# Notebook: a nanobody against a CoA-binding protein

The target is a CoA-binding protein from a Gammaproteobacteria bacterium, possibly one domain of it. The binder is a nanobody, which grips mainly through three loops: CDR1, CDR2 and CDR3. Residues are numbered sequentially along each chain as shown, not by an antibody scheme. Structures and outcomes alike were computed: each result is a forecast of how binding would change, not a laboratory measurement.

Target sequence: MALSVAIIGASHKAQRYAYKAQVMLMDYKHTVFPVSGNGREILGVEGYNSIKQITHPVDTVTFYLNAGLHENIKQDVLSIKPRRIIFNPGTESTKLEQFYQQHGIETLEACTLVMLRTDQFE

Starting binder sequence: DVQLVESGGGLVQPGGSLRLSCAASGDISGIAFMGWYRQAPGKQRELVATIVRGGLTYYADSVKGRFTISRDNAKNTVYLQMNSLRPEDTAVYYCNAFVIDGRGRLGDYWGQGTLVTVSS

In silico complex, binder last:
């Protein structure tokens, strides 16, 4: 089924895994909310410069942002109350995972591209 | 592994057209994206166009409206139709396939490159 997915650390650069993830999410017919520093449109989809600007329900947040930068926005992420958060390779943080788990949010250390390709995303 | 073979490069006058082809063979079931990159002398390789497994297409701003990427699934071949060519389109054009295999391994595969020269 289609999920609503926020992409934190979204990129317009085709070589970046965040870009590839957005492409695949859209190909699988998920709704995407790309969040980046400038908030610009990416792949024809309206972008956001803060996760708090997303006024639609978000099921999944997938991170392509290092843990240090993630720490600065963890309360904003919590405030949108996602069901789960995916930490892609290179973004992992036990501290952040424990923070979200204490608030009832599922956390996963996984590659979003692999989850989509292997039918493990939904 | 995936093998990519480009063809169709050559010399063309400004305003002319060329069609590049990229035939994919080998373990092609895991291809998620195919596309074209180009590299001019002294410059970084840049994306030109991408076609996604589901058929969506994306283009660099510098080629929008002039270039069209397409696919023939029966031949496992991706094409780049290049119209209204300009001297700044001169580059080696590389076919790319991004693969996610059934075991979850990620990889980019590249062709050998085909030279496009736009000059009077």
């Amino acid at each position: 089924m289609a999920l609503s997915v926020a992409i934190i650390g979204a990129s317009h650069k085709a070589q970046r895994y965040a870009y590839k993830a957005q492409v695949m999410l859209m190909d699988y017919k998920h709704t995407v909310f790309p969040v980046s520093g400038n908030g610009r449109e990416i792949l024809g989809v309206e972008g956001y410069n803060s996760i708090k600007q997303i006024t639609h329900p978000v099921d999944t947040v997938t991170f392509y942002l290092n843990a240090g930068l993630h720490e600065n926005i963890k309360q904003d992420v919590l405030s949108i109350k996602p069901r789960r958060i995916i930490f892609n390779p290179g973004t992992e943080s036990t501290k952040l995972e424990q923070f979200y788990q204490q608030h009832g949010i599922e956390t996963l250390e996984a590659c979003t591209l692999v989850m989509l390709r292997t039918d493990q995303f939904e | 592994d995936v093998q990519l073979v480009e063809s169709g490069g050559g010399l063309v006058q400004p305003g002319g057209s060329l069609r590049l082809s990229c035939a994919a063979s080998g373990d092609i079931s895991g291809i998620a994206f195919m596309g074209w990159y180009r590299q001019a002398p002294g410059k970084q390789r840049e994306l030109v166009a991408t076609i996604v497994r589901g058929g969506l297409t994306y283009y660099a701003d510098s080629v929008k409206g002039r270039f069209t990427i397409s696919r023939d699934n029966a031949k496992n071949t991706v094409y780049l139709q290049m119209n209204s060519l300009r001297p700044e389109d001169t580059a080696v054009y590389y076919c790319n396939a991004f693969v996610i295999d059934g075991r979850g391994r990620l990889g980019d595969y590249w062709g050998q490159g085909t030279l496009v020269t736009v000059s009077s």

The starting design could not be placed on the target with confidence, so no contact could be assigned to any of its residues. It served as the first parent sequence. Each trial swapped two residues.

## CDR1 and CDR3, the outer loops

Trial 1 paired Gly30 to Glu in CDR1 with Phe98 to Tyr in CDR3. The double swap was predicted to bind worse, and the parent sequence stayed. One swap added a negative charge, the other a hydroxyl on an aromatic ring. Neither version had a reliable placement, so contacts cannot explain the drop.

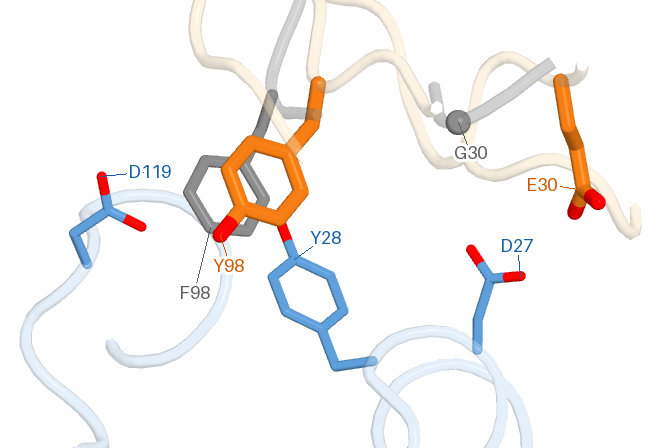
Binder swaps Gly30 to Glu and Phe98 to Tyr, old side chains gray and new ones orange, near target Asp27, Tyr28 and Asp119 in blue. Throughout, dashed lines are the polar contacts of just the one model drawn; the text follows the consensus of the predictions, so the two can differ.

Trial 2 joined Phe33 to Ser in CDR1 with Gly104 to Leu in CDR3. Predicted affinity decreased, and the pair was dropped. Phe33 lost a large aromatic side chain while position 104 gained a greasy one. With no trustworthy pose before or after, the cause stayed open.

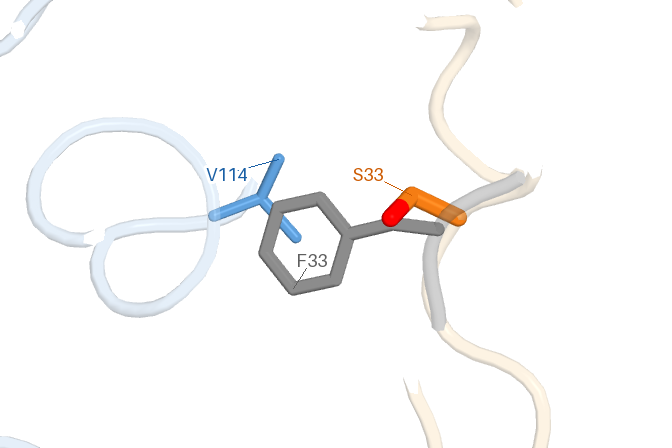
Binder swap Phe33 to Ser near target Val114, with the old binder laid onto the new pose.

## CDR2, the middle loop

Trial 3 combined Tyr58 to His in CDR2 with Asp101 to Thr in CDR3. This variant, too, was predicted to bind worse and was not kept. His is smaller and more polar than Tyr, and Thr removed a negative charge, but again no dependable contacts existed to judge either change.

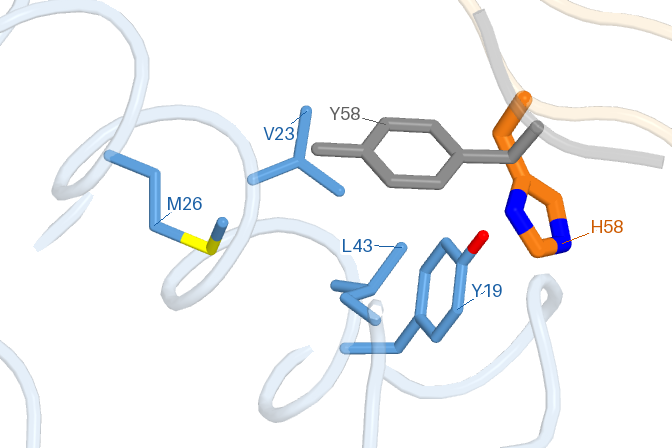
Binder swap Tyr58 to His near target Tyr19, Val23, Met26 and Leu43.

Trial 4 put both swaps in CDR2: Gly54 to Arg and Tyr58 to Phe. Predicted affinity increased by a large margin, and this became the parent sequence. The model now had a confident pose. Arg54 made a backbone hydrogen bond to the target's Asp27 and lay against Asp27 and Tyr28; Phe58 nestled among the target's Val23, Met26 and Leu43. A likely reason is that a purely hydrophobic ring suits that greasy patch, though the two swaps were not separated.

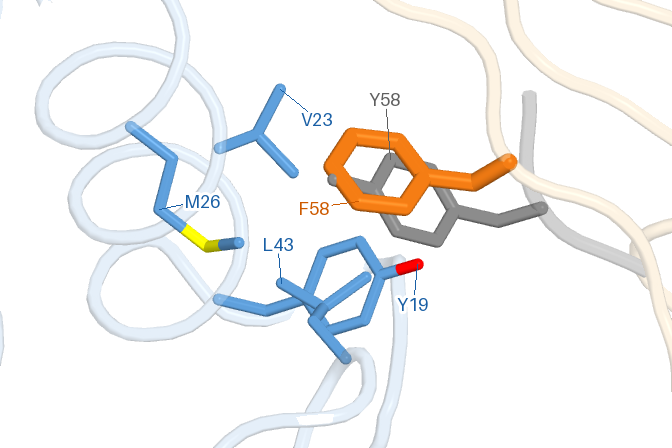
Binder swap Tyr58 to Phe near target Tyr19, Val23, Met26 and Leu43.

## CDR1 beside Met24, CDR2 beside Met26

Trial 5 tested Ala32 to Gln in CDR1 with Arg105 to Leu in CDR3. It was predicted to bind far worse, so the parent sequence stood. Ala32 had rested on the target's Met24, while Arg105 had no lasting contact. The variant lost its confident pose, and the old contacts do not show which swap was responsible.

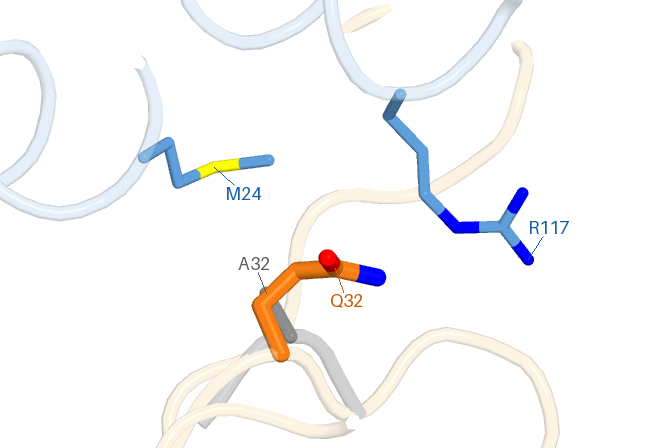
Binder swap Ala32 to Gln near target Met24 and Arg117, with the variant laid onto the earlier design's pose.

Trial 6 changed Phe33 to Leu in CDR1 and Phe58 to His in CDR2. The predicted loss was large, and neither swap was carried forward. In the parent, Phe33 covered the target's Lys20, Val23 and Met24, and Phe58 covered Val23, Met26 and Leu43. The confident pose disappeared, perhaps because two aromatic, hydrophobic anchors were weakened together.

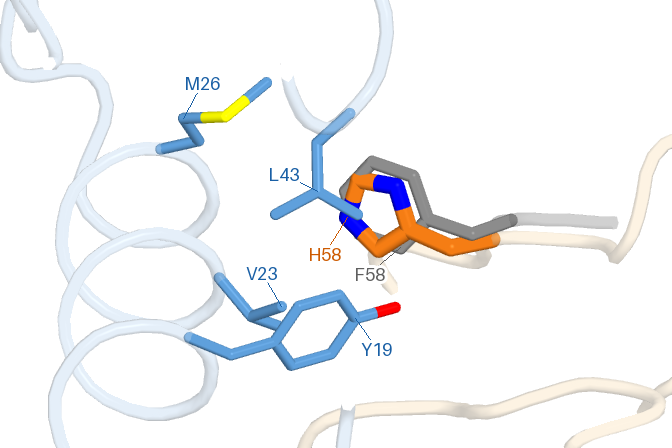
Binder swap Phe58 to His near target Tyr19, Val23, Met26 and Leu43.

Trial 7 set Ser29 to Gln in CDR1 alongside Phe58 to Met in CDR2. Predicted affinity fell sharply, and the parent sequence was retained. Ser29 had made a backbone hydrogen bond to the target's Arg117, and Phe58 had its usual greasy neighbors. No confident pose remained. Met is hydrophobic but lacks an aromatic ring, which may matter here; the Ser29 swap could also have contributed.

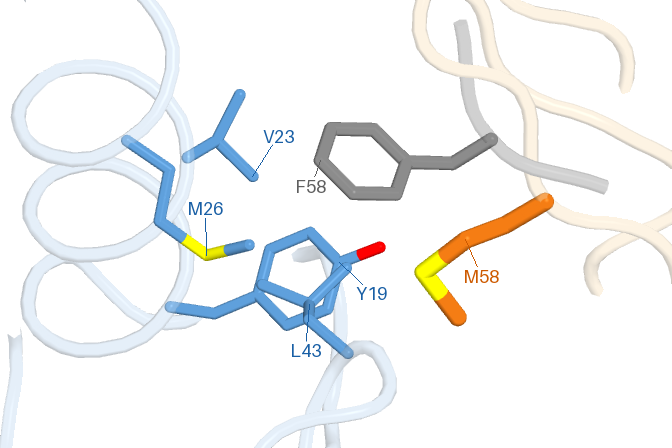
Binder swap Phe58 to Met near target Tyr19, Val23, Met26 and Leu43.

Trial 8 returned to CDR1 with Ser29 to Asp and Ala32 to Gln. The pair was predicted to bind better and became the parent sequence. Asp29 only grazed the target's Arg117, losing Ser29's hydrogen bond, while Gln32 still rested on Met24. Elsewhere, binder Ile100 gained a backbone hydrogen bond to Arg117, and binder Arg53 no longer sat close to that like-charged residue. Less charge repulsion may have helped, although binder Phe98 and Ile100 each lost a packing contact, with the target's Tyr17 and Val114.

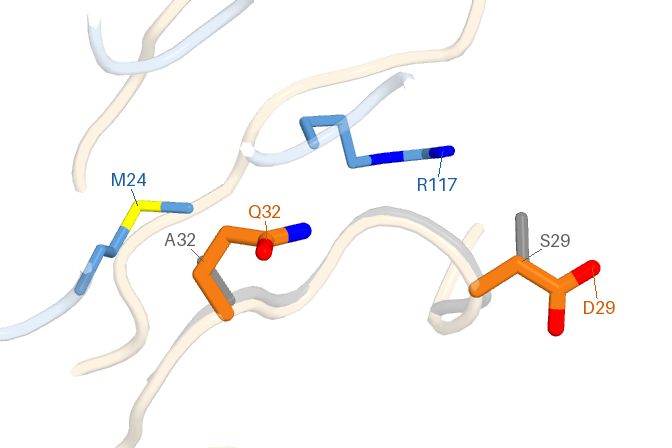
Binder swaps Ser29 to Asp and Ala32 to Gln near target Met24 and Arg117.

## CDR2 at Asp27, CDR3 at Arg117

Trial 9 brought Val52 to Thr in CDR2 and Gly102 to Ala in CDR3. Predicted affinity increased greatly, and both swaps were carried forward. Val52 had packed on the target's Val23 and Asp27; Thr52 kept Asp27 and added a hydrogen bond to it. Binder Arg54 also gained a salt bridge with Asp27. A polar side chain plausibly suits this acidic spot better than Val. Residue 102 touched Arg117 only lightly either way.

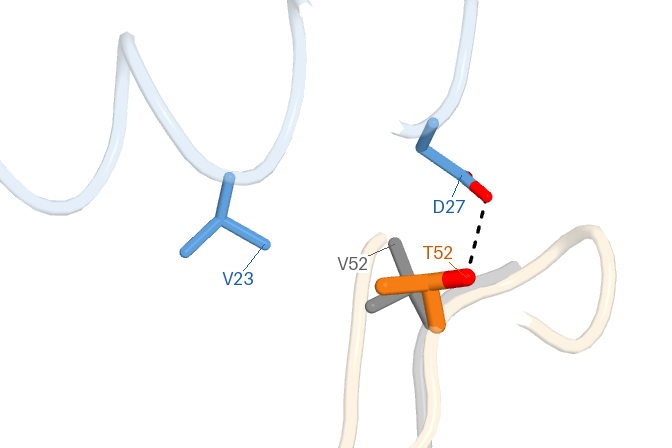
Binder swap Val52 to Thr near target Val23 and Asp27.

Trial 10 made two CDR3 swaps, Ile100 to Tyr and Gly104 to Met. The result was predicted to bind far worse and was set aside. Ile100 had packed on the target's Met24, Leu113 and Arg117, with a backbone hydrogen bond to Arg117. Tyr100 kept only the packing on Arg117, adding Val114 and Thr118, and binder Arg53 again came near Arg117. The bulkier Tyr probably fitted less well; Met104 made no lasting contact.

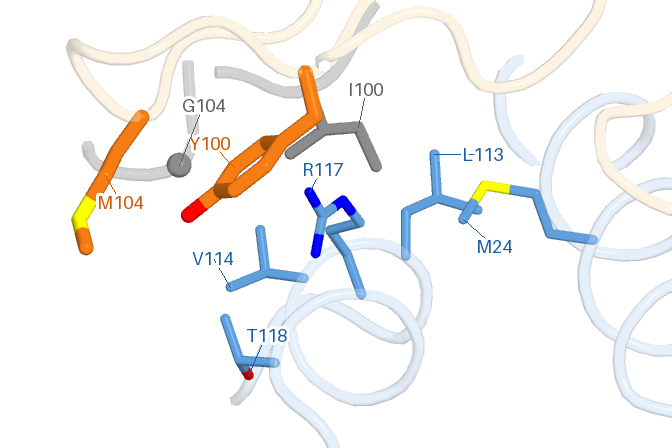
Binder swaps Ile100 to Tyr and Gly104 to Met near target Met24, Leu113, Val114, Arg117 and Thr118.

## CDR1 and CDR3 around Tyr17 and Lys20

Trial 11 reversed Gln32 to Ala in CDR1 and turned Leu106 to Met in CDR3. Predicted affinity was essentially unchanged, so the parent sequence stayed. Ala32 still touched the target's Met24. Met106 kept Leu106's contacts with Tyr17 and Leu113 and added Cys111, as expected if one flexible greasy side chain can stand in for another.

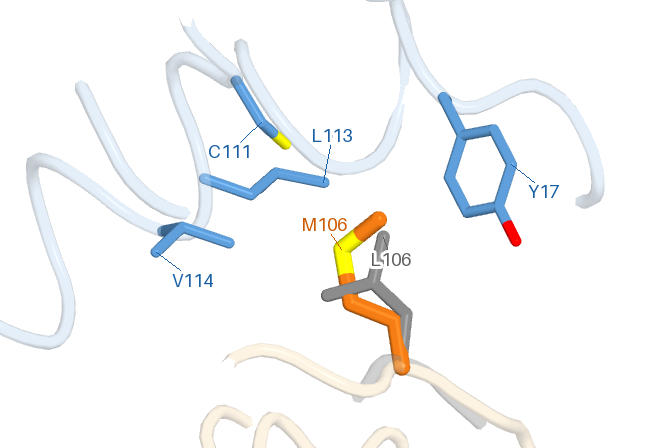
Binder swap Leu106 to Met near target Tyr17, Cys111, Leu113 and Val114.

Trial 12 took Gln32 to Asp in CDR1 and Asp108 to Val in CDR3. It was predicted to bind far worse, and neither swap was kept. Asp32 held on to Met24 and gained a salt bridge with the target's Arg117. Val108, however, lost Asp108's salt bridge with the target's Lys20, and binder Leu106 lost Leu113. Replacing a charged partner of Lys20 with a neutral side chain is a likely cause.

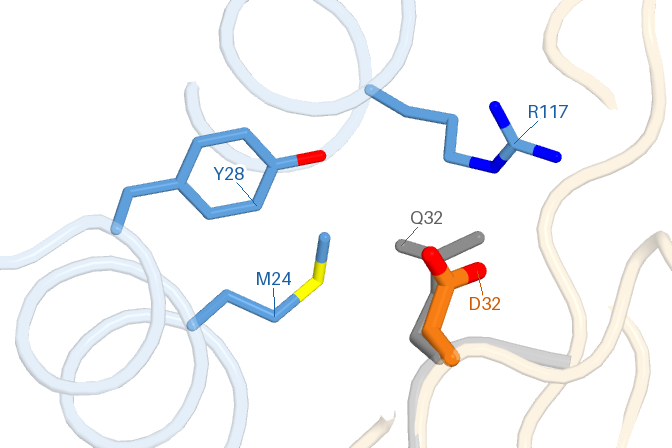
Binder swap Gln32 to Asp near target Met24, Tyr28 and Arg117.

## CDR2 and the ring of Phe33

Trial 13 altered CDR2 twice, Thr52 to Ser and Arg54 to Tyr. Predicted affinity dropped steeply, leaving the parent sequence in place. Ser52 preserved the contacts with the target's Asp27. Tyr54 kept the backbone hydrogen bond and the packing on Asp27 and Tyr28 but, being uncharged, lost the salt bridge, which may explain much of the loss. Binder Asp108 also lost Lys20, and Leu106 lost Leu113.

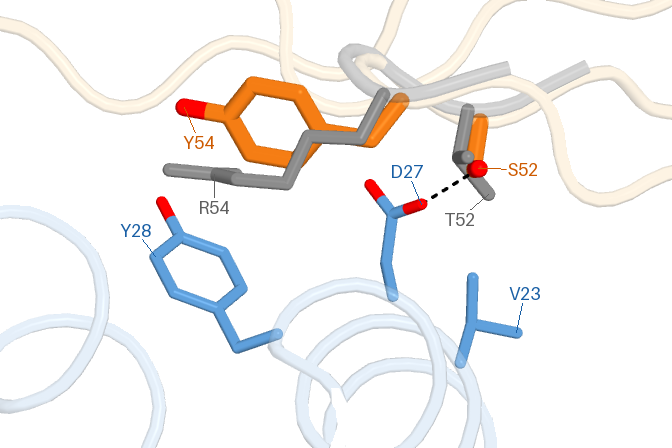
Binder swaps Thr52 to Ser and Arg54 to Tyr near target Val23, Asp27 and Tyr28.

Trial 14 stayed in CDR2 with Arg54 to Lys and Phe58 to Thr. The pair was predicted to bind far worse and was rejected. The binder shifted on the target, and neither new residue held a steady contact. Lys54 kept the positive charge but not the grip on Asp27; small, polar Thr58 left Met26 and Leu43, a probable contributor to the shift.

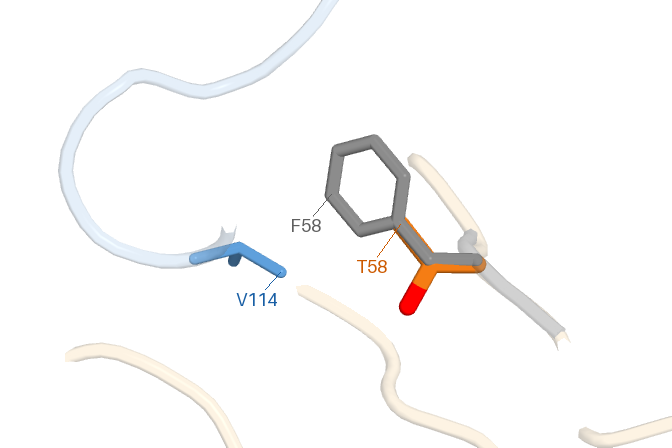
Binder swap Phe58 to Thr near target Val114, with the old binder laid onto the new pose.

Trial 15 matched Phe33 to Leu in CDR1 with Leu106 to Phe in CDR3. It was predicted to bind worse, and the parent sequence was kept. Leu33 held the target's Val23 but lost Lys20 and Met24, plausibly because it is smaller than Phe. Phe106 kept Tyr17 and Leu113 and added Val114, yet binder Asp108 lost its salt bridge with Lys20.

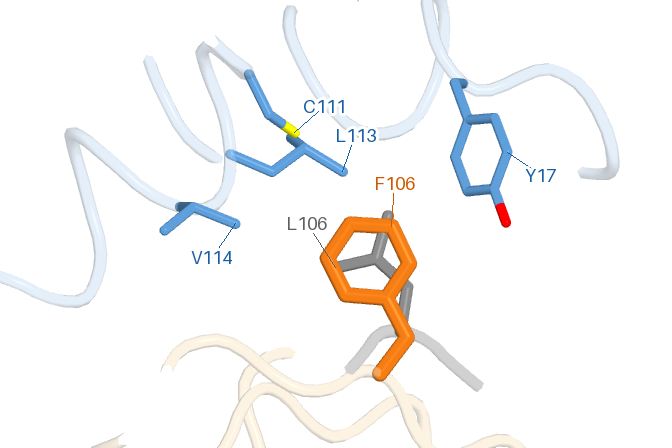
Binder swap Leu106 to Phe near target Tyr17, Cys111, Leu113 and Val114.

The overall best was therefore the trial 9 design, predicted to bind far better than the start and modelled with a confident interface.

Final binder sequence: DVQLVESGGGLVQPGGSLRLSCAASGDIDGIQFMGWYRQAPGKQRELVATITRRGLTFYADSVKGRFTISRDNAKNTVYLQMNSLRPEDTAVYYCNAFVIDARGRLGDYWGQGTLVTVSS

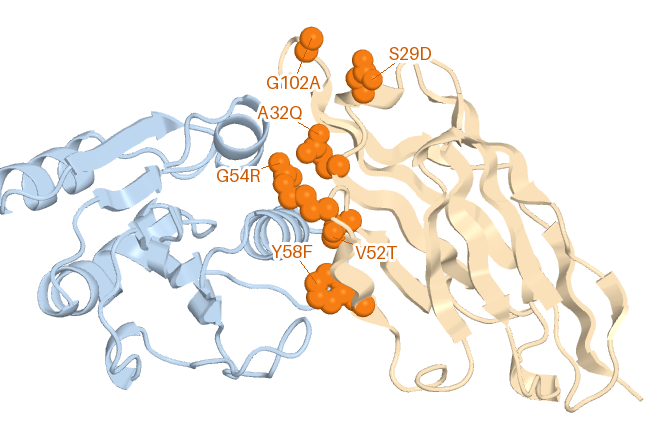
The whole final complex, target pale blue and binder pale orange, with side chains that differ from the start as orange spheres.

## What this target wants from a binder

The predictions favor a CDR2 that meets the target's Asp27 with Arg54 and a small hydroxyl residue at 52. Neither Tyr nor Lys replaced Arg54 successfully, though each was tried with a partner. Position 58 favors Phe against Met26 and Leu43: His, Met and Thr all appeared in pairs predicted to do far worse.

In CDR1, Phe33 seems to suit Lys20, Val23 and Met24, and Leu there never helped. Position 32 looks tolerant, since Ala and Gln fared alike beside Met24, with the Leu106 swap as a caveat.

In CDR3, the predictions favor compact Ile100 near Leu113 and Arg117, a flexible hydrophobic residue at 106 near Tyr17, and acidic Asp108 facing Lys20. Best avoided are positive charge crowding Arg117, loss of the acid facing Lys20, and polar replacements for Phe58. Because swaps came in pairs, these remain leanings, not isolated effects.